Nanobody variants against lumazine synthase

The target was 6,7-dimethyl-8-ribityllumazine synthase from Saccharolobus islandicus.

Target sequence: MQGKSIRLGIVVAEFNYDITQLMLQKALSHAKFLNAEVKVVIKVPGTFDMPLAIKKLLEKDFIDAVVTLGAVIKGETKHDEIVASQTARKIVDLSTEFNKPVTLGIIGHGATHEQAVERIEEYATRAVEAAIKLVQRTRKIDELKEVKETVIID

Starting nanobody (VHH), numbered sequentially along the chain: EVQLLESGGGEVQPGGSLRLSCAASGFTFSSYHMHWYRQAPGKQREWVSTIFRGGKIYYAESVKGRFTISRDNAKNTLYLQMSSLRAEDTAVYYCARLKSPSGFDFVWGQGTLVTVKP

All structures and binding effects were predicted by computation, not measured.

The first variant combined H33N in CDR1 with S102N in CDR3. Judged against the starting design, the pair conferred improved predicted binding. Asn33 no longer lay against target His113 as the histidine had, but it kept the hydrogen bond to that residue and added one to target Asp18. Asn102 retained the serine's contact with target Phe15 and formed hydrogen bonds to target Asn16 and Glu76. Either amide could have supplied the gain, and both were carried forward.

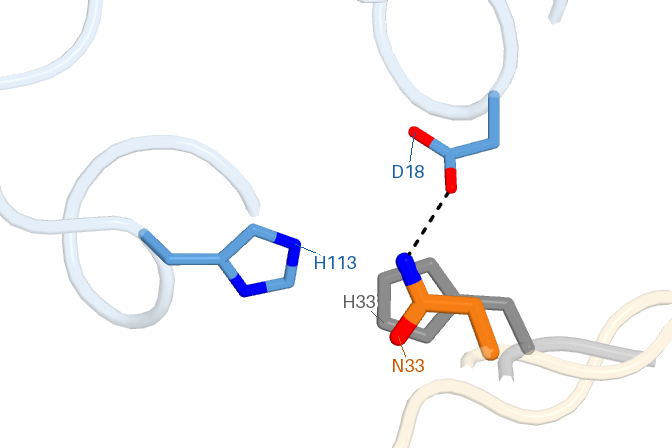
H33N beside target Asp18 and His113, with the old side chain in gray, the new one in orange and target residues in blue. In every panel, a dashed line is a polar contact in that particular model; only those that persist from model to model count as bonds in the text.

The K56Y variant in CDR2, set against the best design so far, was a weaker predicted binder. Tyrosine rested against target Val117 and Glu118 as lysine had, but could not form the salt bridge to Glu118. Binder Tyr37 also lost its hydrogen bond to target Gln21. In this background those losses may have outweighed new contacts with target Tyr17 and Lys26. Lys56 was kept.

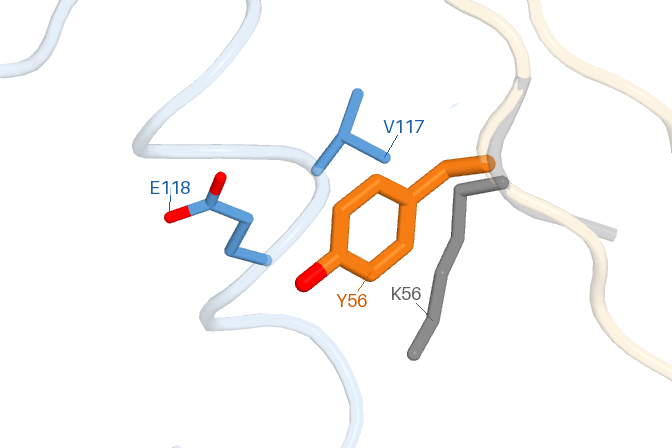
K56Y with target Val117 and Glu118.

F106Y in CDR3 was a probable improvement in the model. The ring stayed against target Tyr17, while the added hydroxyl formed a hydrogen bond to target Asp18. A carboxylate is a good acceptor for a phenolic hydroxyl, so the likely benefit was a polar interaction gained without giving up aromatic packing. Tyr106 was carried forward.

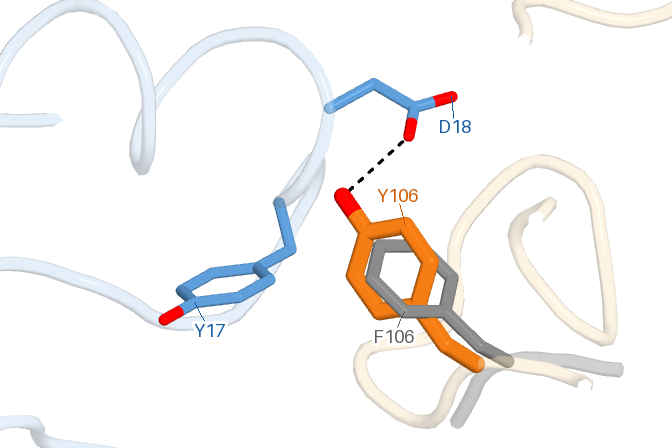
F106Y with target Tyr17 and Asp18.

In simulations of the complex, the F104Y variant in CDR3 bound about as favorably as the best design so far. Both rings lay against target Glu14 and Tyr17. Here the extra hydroxyl found no hydrogen-bonding partner on the target, which may be why it added nothing. Phe104 stayed.

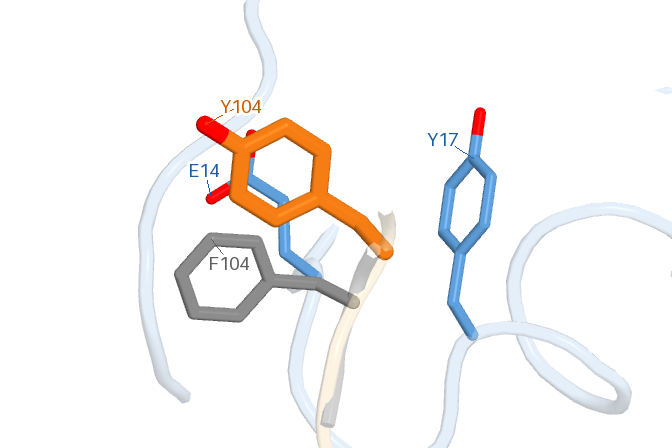
F104Y with target Glu14 and Tyr17.

Given G103H in CDR3, the model expected essentially unaltered binding. Glycine had only grazed target Glu14, Asn16 and Tyr17, and the much larger histidine likewise just brushed Glu14 and Tyr17. Binder Leu98 gained contact with target Tyr17, and binder Pro101 formed a main-chain hydrogen bond with target Asn16, without evident benefit. Gly103 was retained.

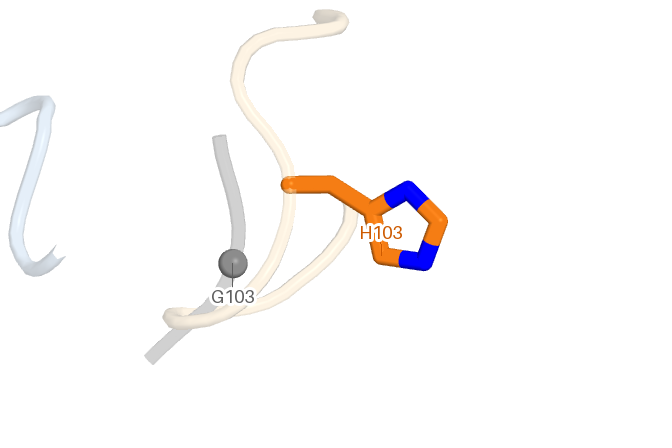
G103H, with no target residue close enough to be drawn.

Compared with the best design so far, L98Q in CDR3 conferred diminished predicted binding. Glutamine still touched target Asp18 but made no hydrogen bond to it. Binder Asn33 and His35 lost their packing against Asp18, as did binder Arg53 against target His113, although hydrogen bonds appeared elsewhere. Replacing a hydrophobic side chain with an amide may have loosened this patch and added a desolvation cost. Leu98 was kept.

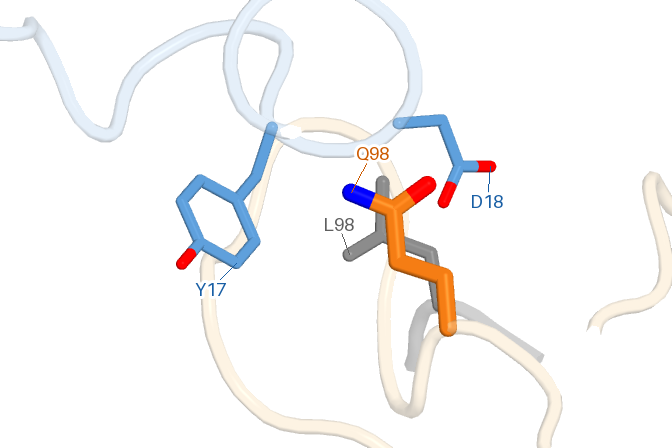
L98Q with target Tyr17 and Asp18.

The variant pairing F52L in CDR2 with F104P in CDR3 was predicted to be roughly equivalent to the best design so far. Phe52 had spanned target Asp18, Leu22, Val117 and Ile120, whereas the smaller leucine reached only Val117. Pro104 preserved the contacts with target Glu14 and Tyr17. New hydrogen bonds from binder Arg53 to target His113 and from binder Glu61 to target Ser29 may have offset the lost packing, or one substitution may have masked the other. Neither was adopted.

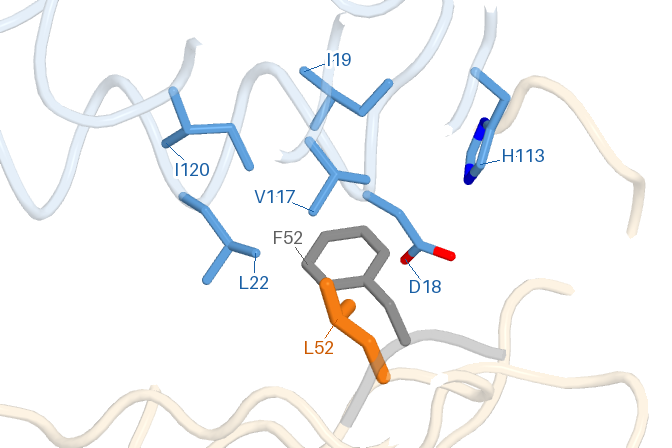
F52L with target Asp18, Ile19, Leu22, His113, Val117 and Ile120.

N33H, restoring the starting residue, was computed to be a probable wash. Histidine gave up the hydrogen bond to target Asp18, kept the one to target His113 and again lay against His113, apparently an even trade. This suggested that S102N had supplied much of the first variant's gain, although the background now also contained Tyr106. Asn33 remained.

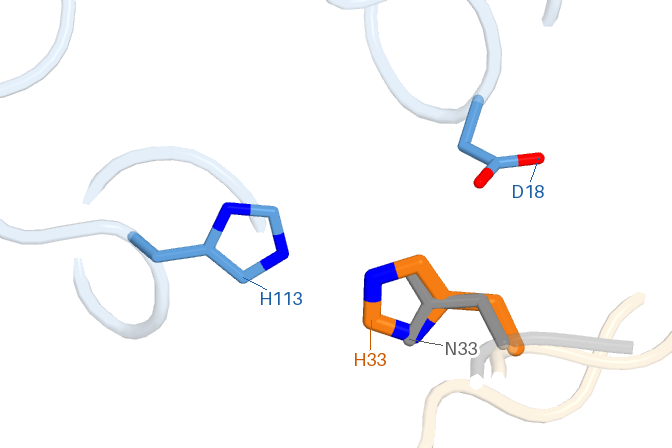
N33H with target Asp18 and His113.

In simulations, the N33K variant bound far less favorably than the best design so far. Asparagine had made hydrogen bonds to target Asp18 and His113. With lysine, the binder could not be placed reliably, so no new contacts could be assigned. A positive charge might seem suited to Asp18, but the long side chain perhaps did not fit a site that accepted the more compact asparagine and histidine. The substitution was dropped.

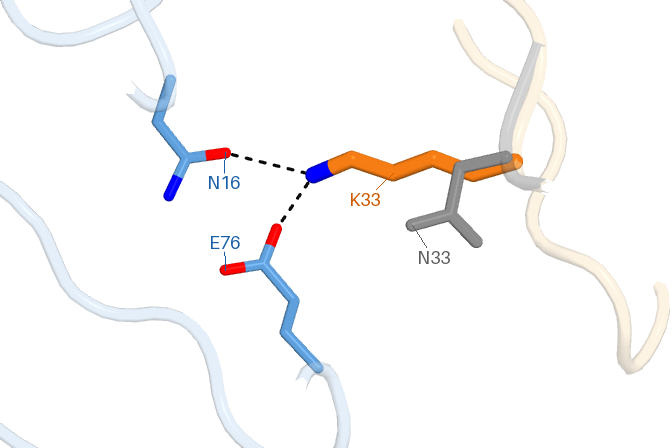
N33K with target Asn16 and Glu76, the old binder laid onto the new pose.

Given F104A, the model expected improved binding. Alanine touched target Glu14 and Tyr17 just as phenylalanine had, and binder Leu98 now reached Tyr17 as well. The ring was evidently dispensable, and removing it may have let CDR3 settle more comfortably. The Leu98 contact had also appeared in variants that brought no gain, so it was not a sufficient explanation. Ala104 was carried forward.

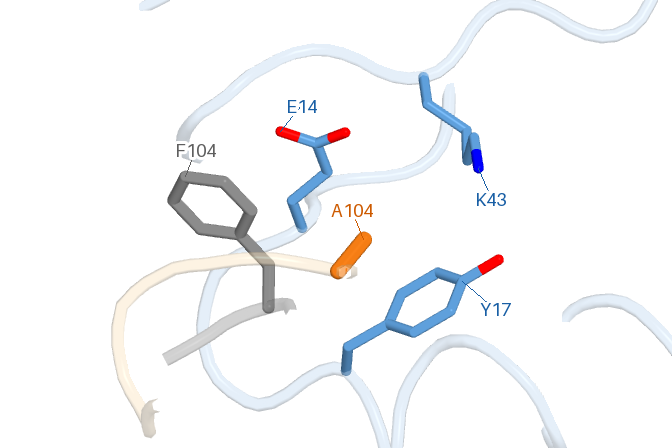
F104A with target Glu14, Tyr17 and Lys43.

Judged against the best design so far, G103N conferred no appreciable change in predicted binding. Asparagine, like glycine, only skimmed target Glu14 and Tyr17. A main-chain hydrogen bond appeared between binder Pro101 and target Tyr17, while binder His35 and Arg53 lost some packing. As with histidine, the side chain seemed too peripheral to matter, and Gly103 stayed.

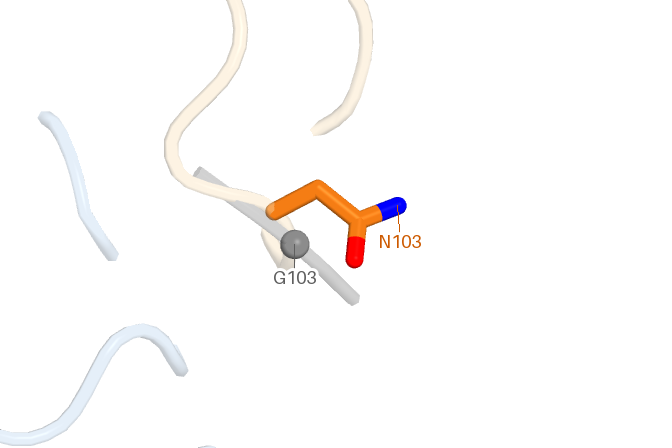
G103N, with no target residue near enough to be shown.

The Y106F variant, set against the best design so far, was a weaker binder in the model. Phenylalanine kept the contact with target Tyr17 but lost the hydrogen bond to target Asp18, and binder Leu98 and Ala104 came away from Tyr17. Hydrogen bonds gained by binder Asn33 and Asn102 did not appear to compensate. The reversal supported a role for the hydroxyl, and Tyr106 was kept.

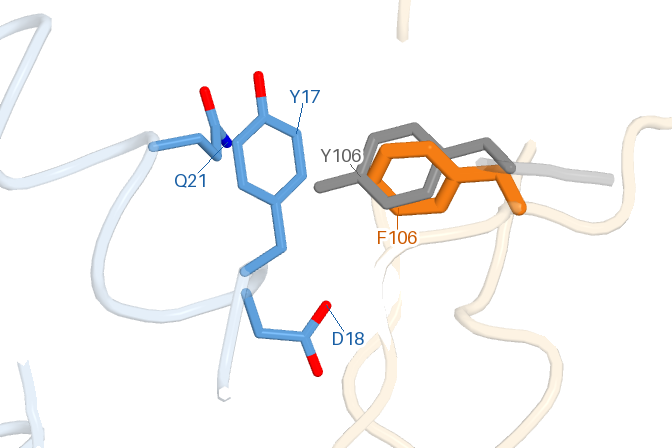
Y106F with target Tyr17, Asp18 and Gln21.

K56Y, now made in a design containing Tyr106 and Ala104, was a probable slight improvement in predicted binding. Tyrosine again kept contact with target Val117 and Glu118 at the expense of the salt bridge. This time binder Tyr37 did not lose its hydrogen bond to target Gln21, and binder Trp47 gained contact with target Lys26. Since the local exchange was the same as before, the different outcome probably arose from how the rest of the interface adjusted. Tyr56 was carried forward.

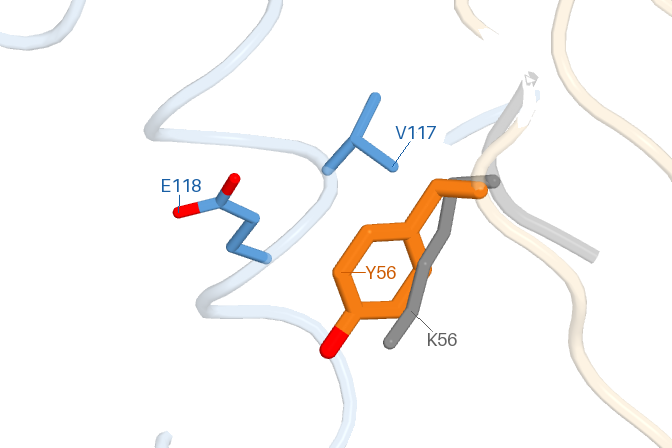
K56Y beside target Val117 and Glu118.

In simulations of the complex, the variant combining A104W and Y106L bound far less favorably than the best design so far. Ala104 had touched target Glu14 and Tyr17, and Tyr106 had engaged target Tyr17 and Asp18, but the variant gave no dependable binding geometry. Tryptophan may have crowded the loop, and leucine lacked both the ring and the hydroxyl of tyrosine. Their effects could not be separated, and both were discarded.

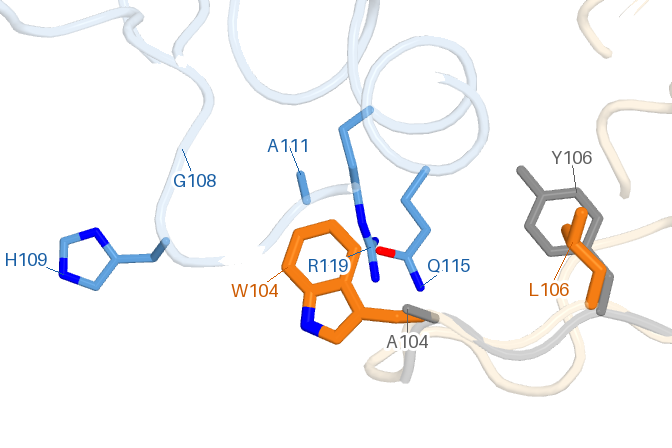
A104W and Y106L with target Gly108, His109, Ala111, Gln115 and Arg119, the old binder laid onto the new pose.

Given Y106F in the design containing Tyr56, the model expected diminished binding. Once more the ring stayed on target Tyr17 while the hydrogen bond to target Asp18 disappeared. Target Lys26 also lost its contacts with binder Trp47 and Tyr59 and lay near the similarly charged binder Lys64. The preference for the hydroxyl thus held across backgrounds, and Tyr106 stayed.

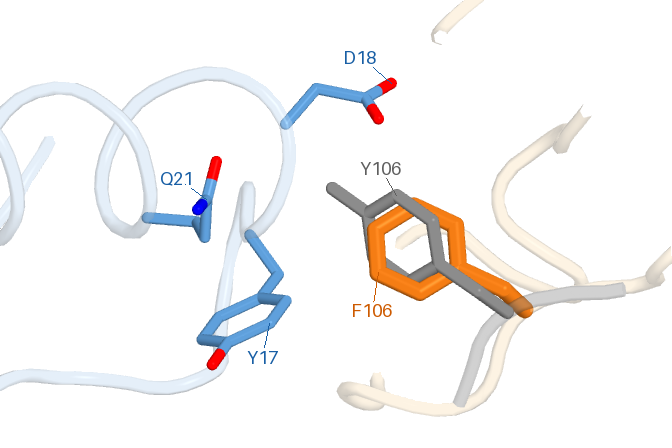
Y106F beside target Tyr17, Asp18 and Gln21.

Compared with the best design so far, L98R conferred weaker predicted binding. Leucine had rested against target Tyr17 and Asp18. Arginine touched target Asn16 and Asp18 instead, forming no salt bridge despite the nearby carboxylate, and binder Trp47 and Tyr59 lost contact with target Lys26. Together with the glutamine result, this suggested that hydrophobic fit mattered more here than polarity or charge. Leu98 was retained.

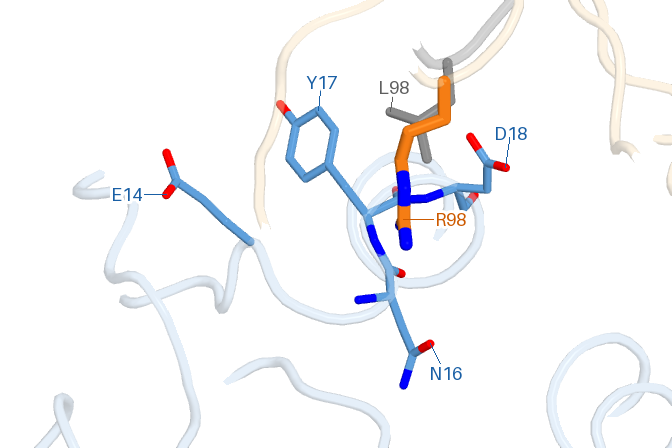
L98R with target Glu14, Asn16, Tyr17 and Asp18.

The Y106I variant was predicted to be a far weaker binder than the best design so far. Isoleucine made no hydrogen bond to target Asp18 and scarcely reached target Tyr17. Farther away, binder Phe52 lost contact with Asp18, and binder Trp47 with target Gln25 and Lys26. The penalty was larger than with phenylalanine, plausibly because a short, branched side chain sacrificed the aromatic packing as well as the hydroxyl. It was not adopted.

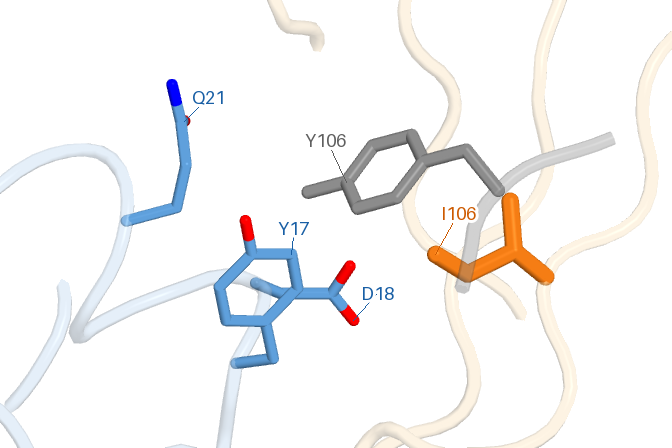
Y106I with target Tyr17, Asp18 and Gln21.

The best design overall carried H33N, K56Y, S102N, F104A and F106Y. It was predicted to bind far better than the starting design, and its interface was modelled with confidence.

Final sequence: EVQLLESGGGEVQPGGSLRLSCAASGFTFSSYNMHWYRQAPGKQREWVSTIFRGGYIYYAESVKGRFTISRDNAKNTLYLQMSSLRAEDTAVYYCARLKSPNGADYVWGQGTLVTVKP

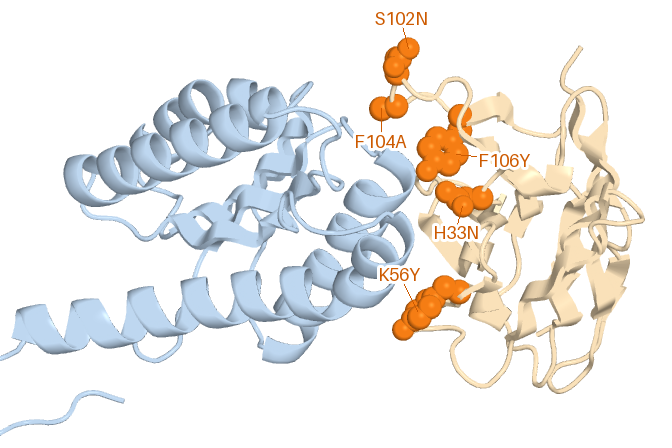
The whole final complex, with the target in pale blue, the binder in pale orange and the side chains that differ from the start as orange spheres.

The predictions favored a binder that surrounded target Asp18 with hydrogen-bond donors while covering the neighboring Tyr17. Binder Asn33, His35 and Tyr106 supplied the donors. Tyrosine at binder position 106 was the best-supported preference, with ring and hydroxyl both appearing to contribute. Position 33 suited a compact polar residue, either asparagine or histidine, position 98 favored hydrophobic leucine, and position 104 did best with a small alanine. Position 103 was indifferent to the substitutions tried. Asn102 probably helped, though it was never tested alone and was not among the final interface contacts.

The rest of the modelled interface covered the target's helical surface around Leu22, Lys26, Val117 and Ile120, largely through binder aromatics Trp47, Phe52 and Tyr58, assisted by Thr50. Binder Tyr37 and the Tyr59 backbone added hydrogen bonds to target Gln21 and Lys26, respectively. None of these binder positions was varied alone, so their roles were inferred from contacts. Tyrosine at binder position 56 offered only a slight advantage that depended on the background. The predictions argued against placing long, positively charged side chains at binder position 33 or 98 merely because target Asp18 was near, against making position 98 polar, and against removing the hydroxyl, or still more the whole ring, from Tyr106.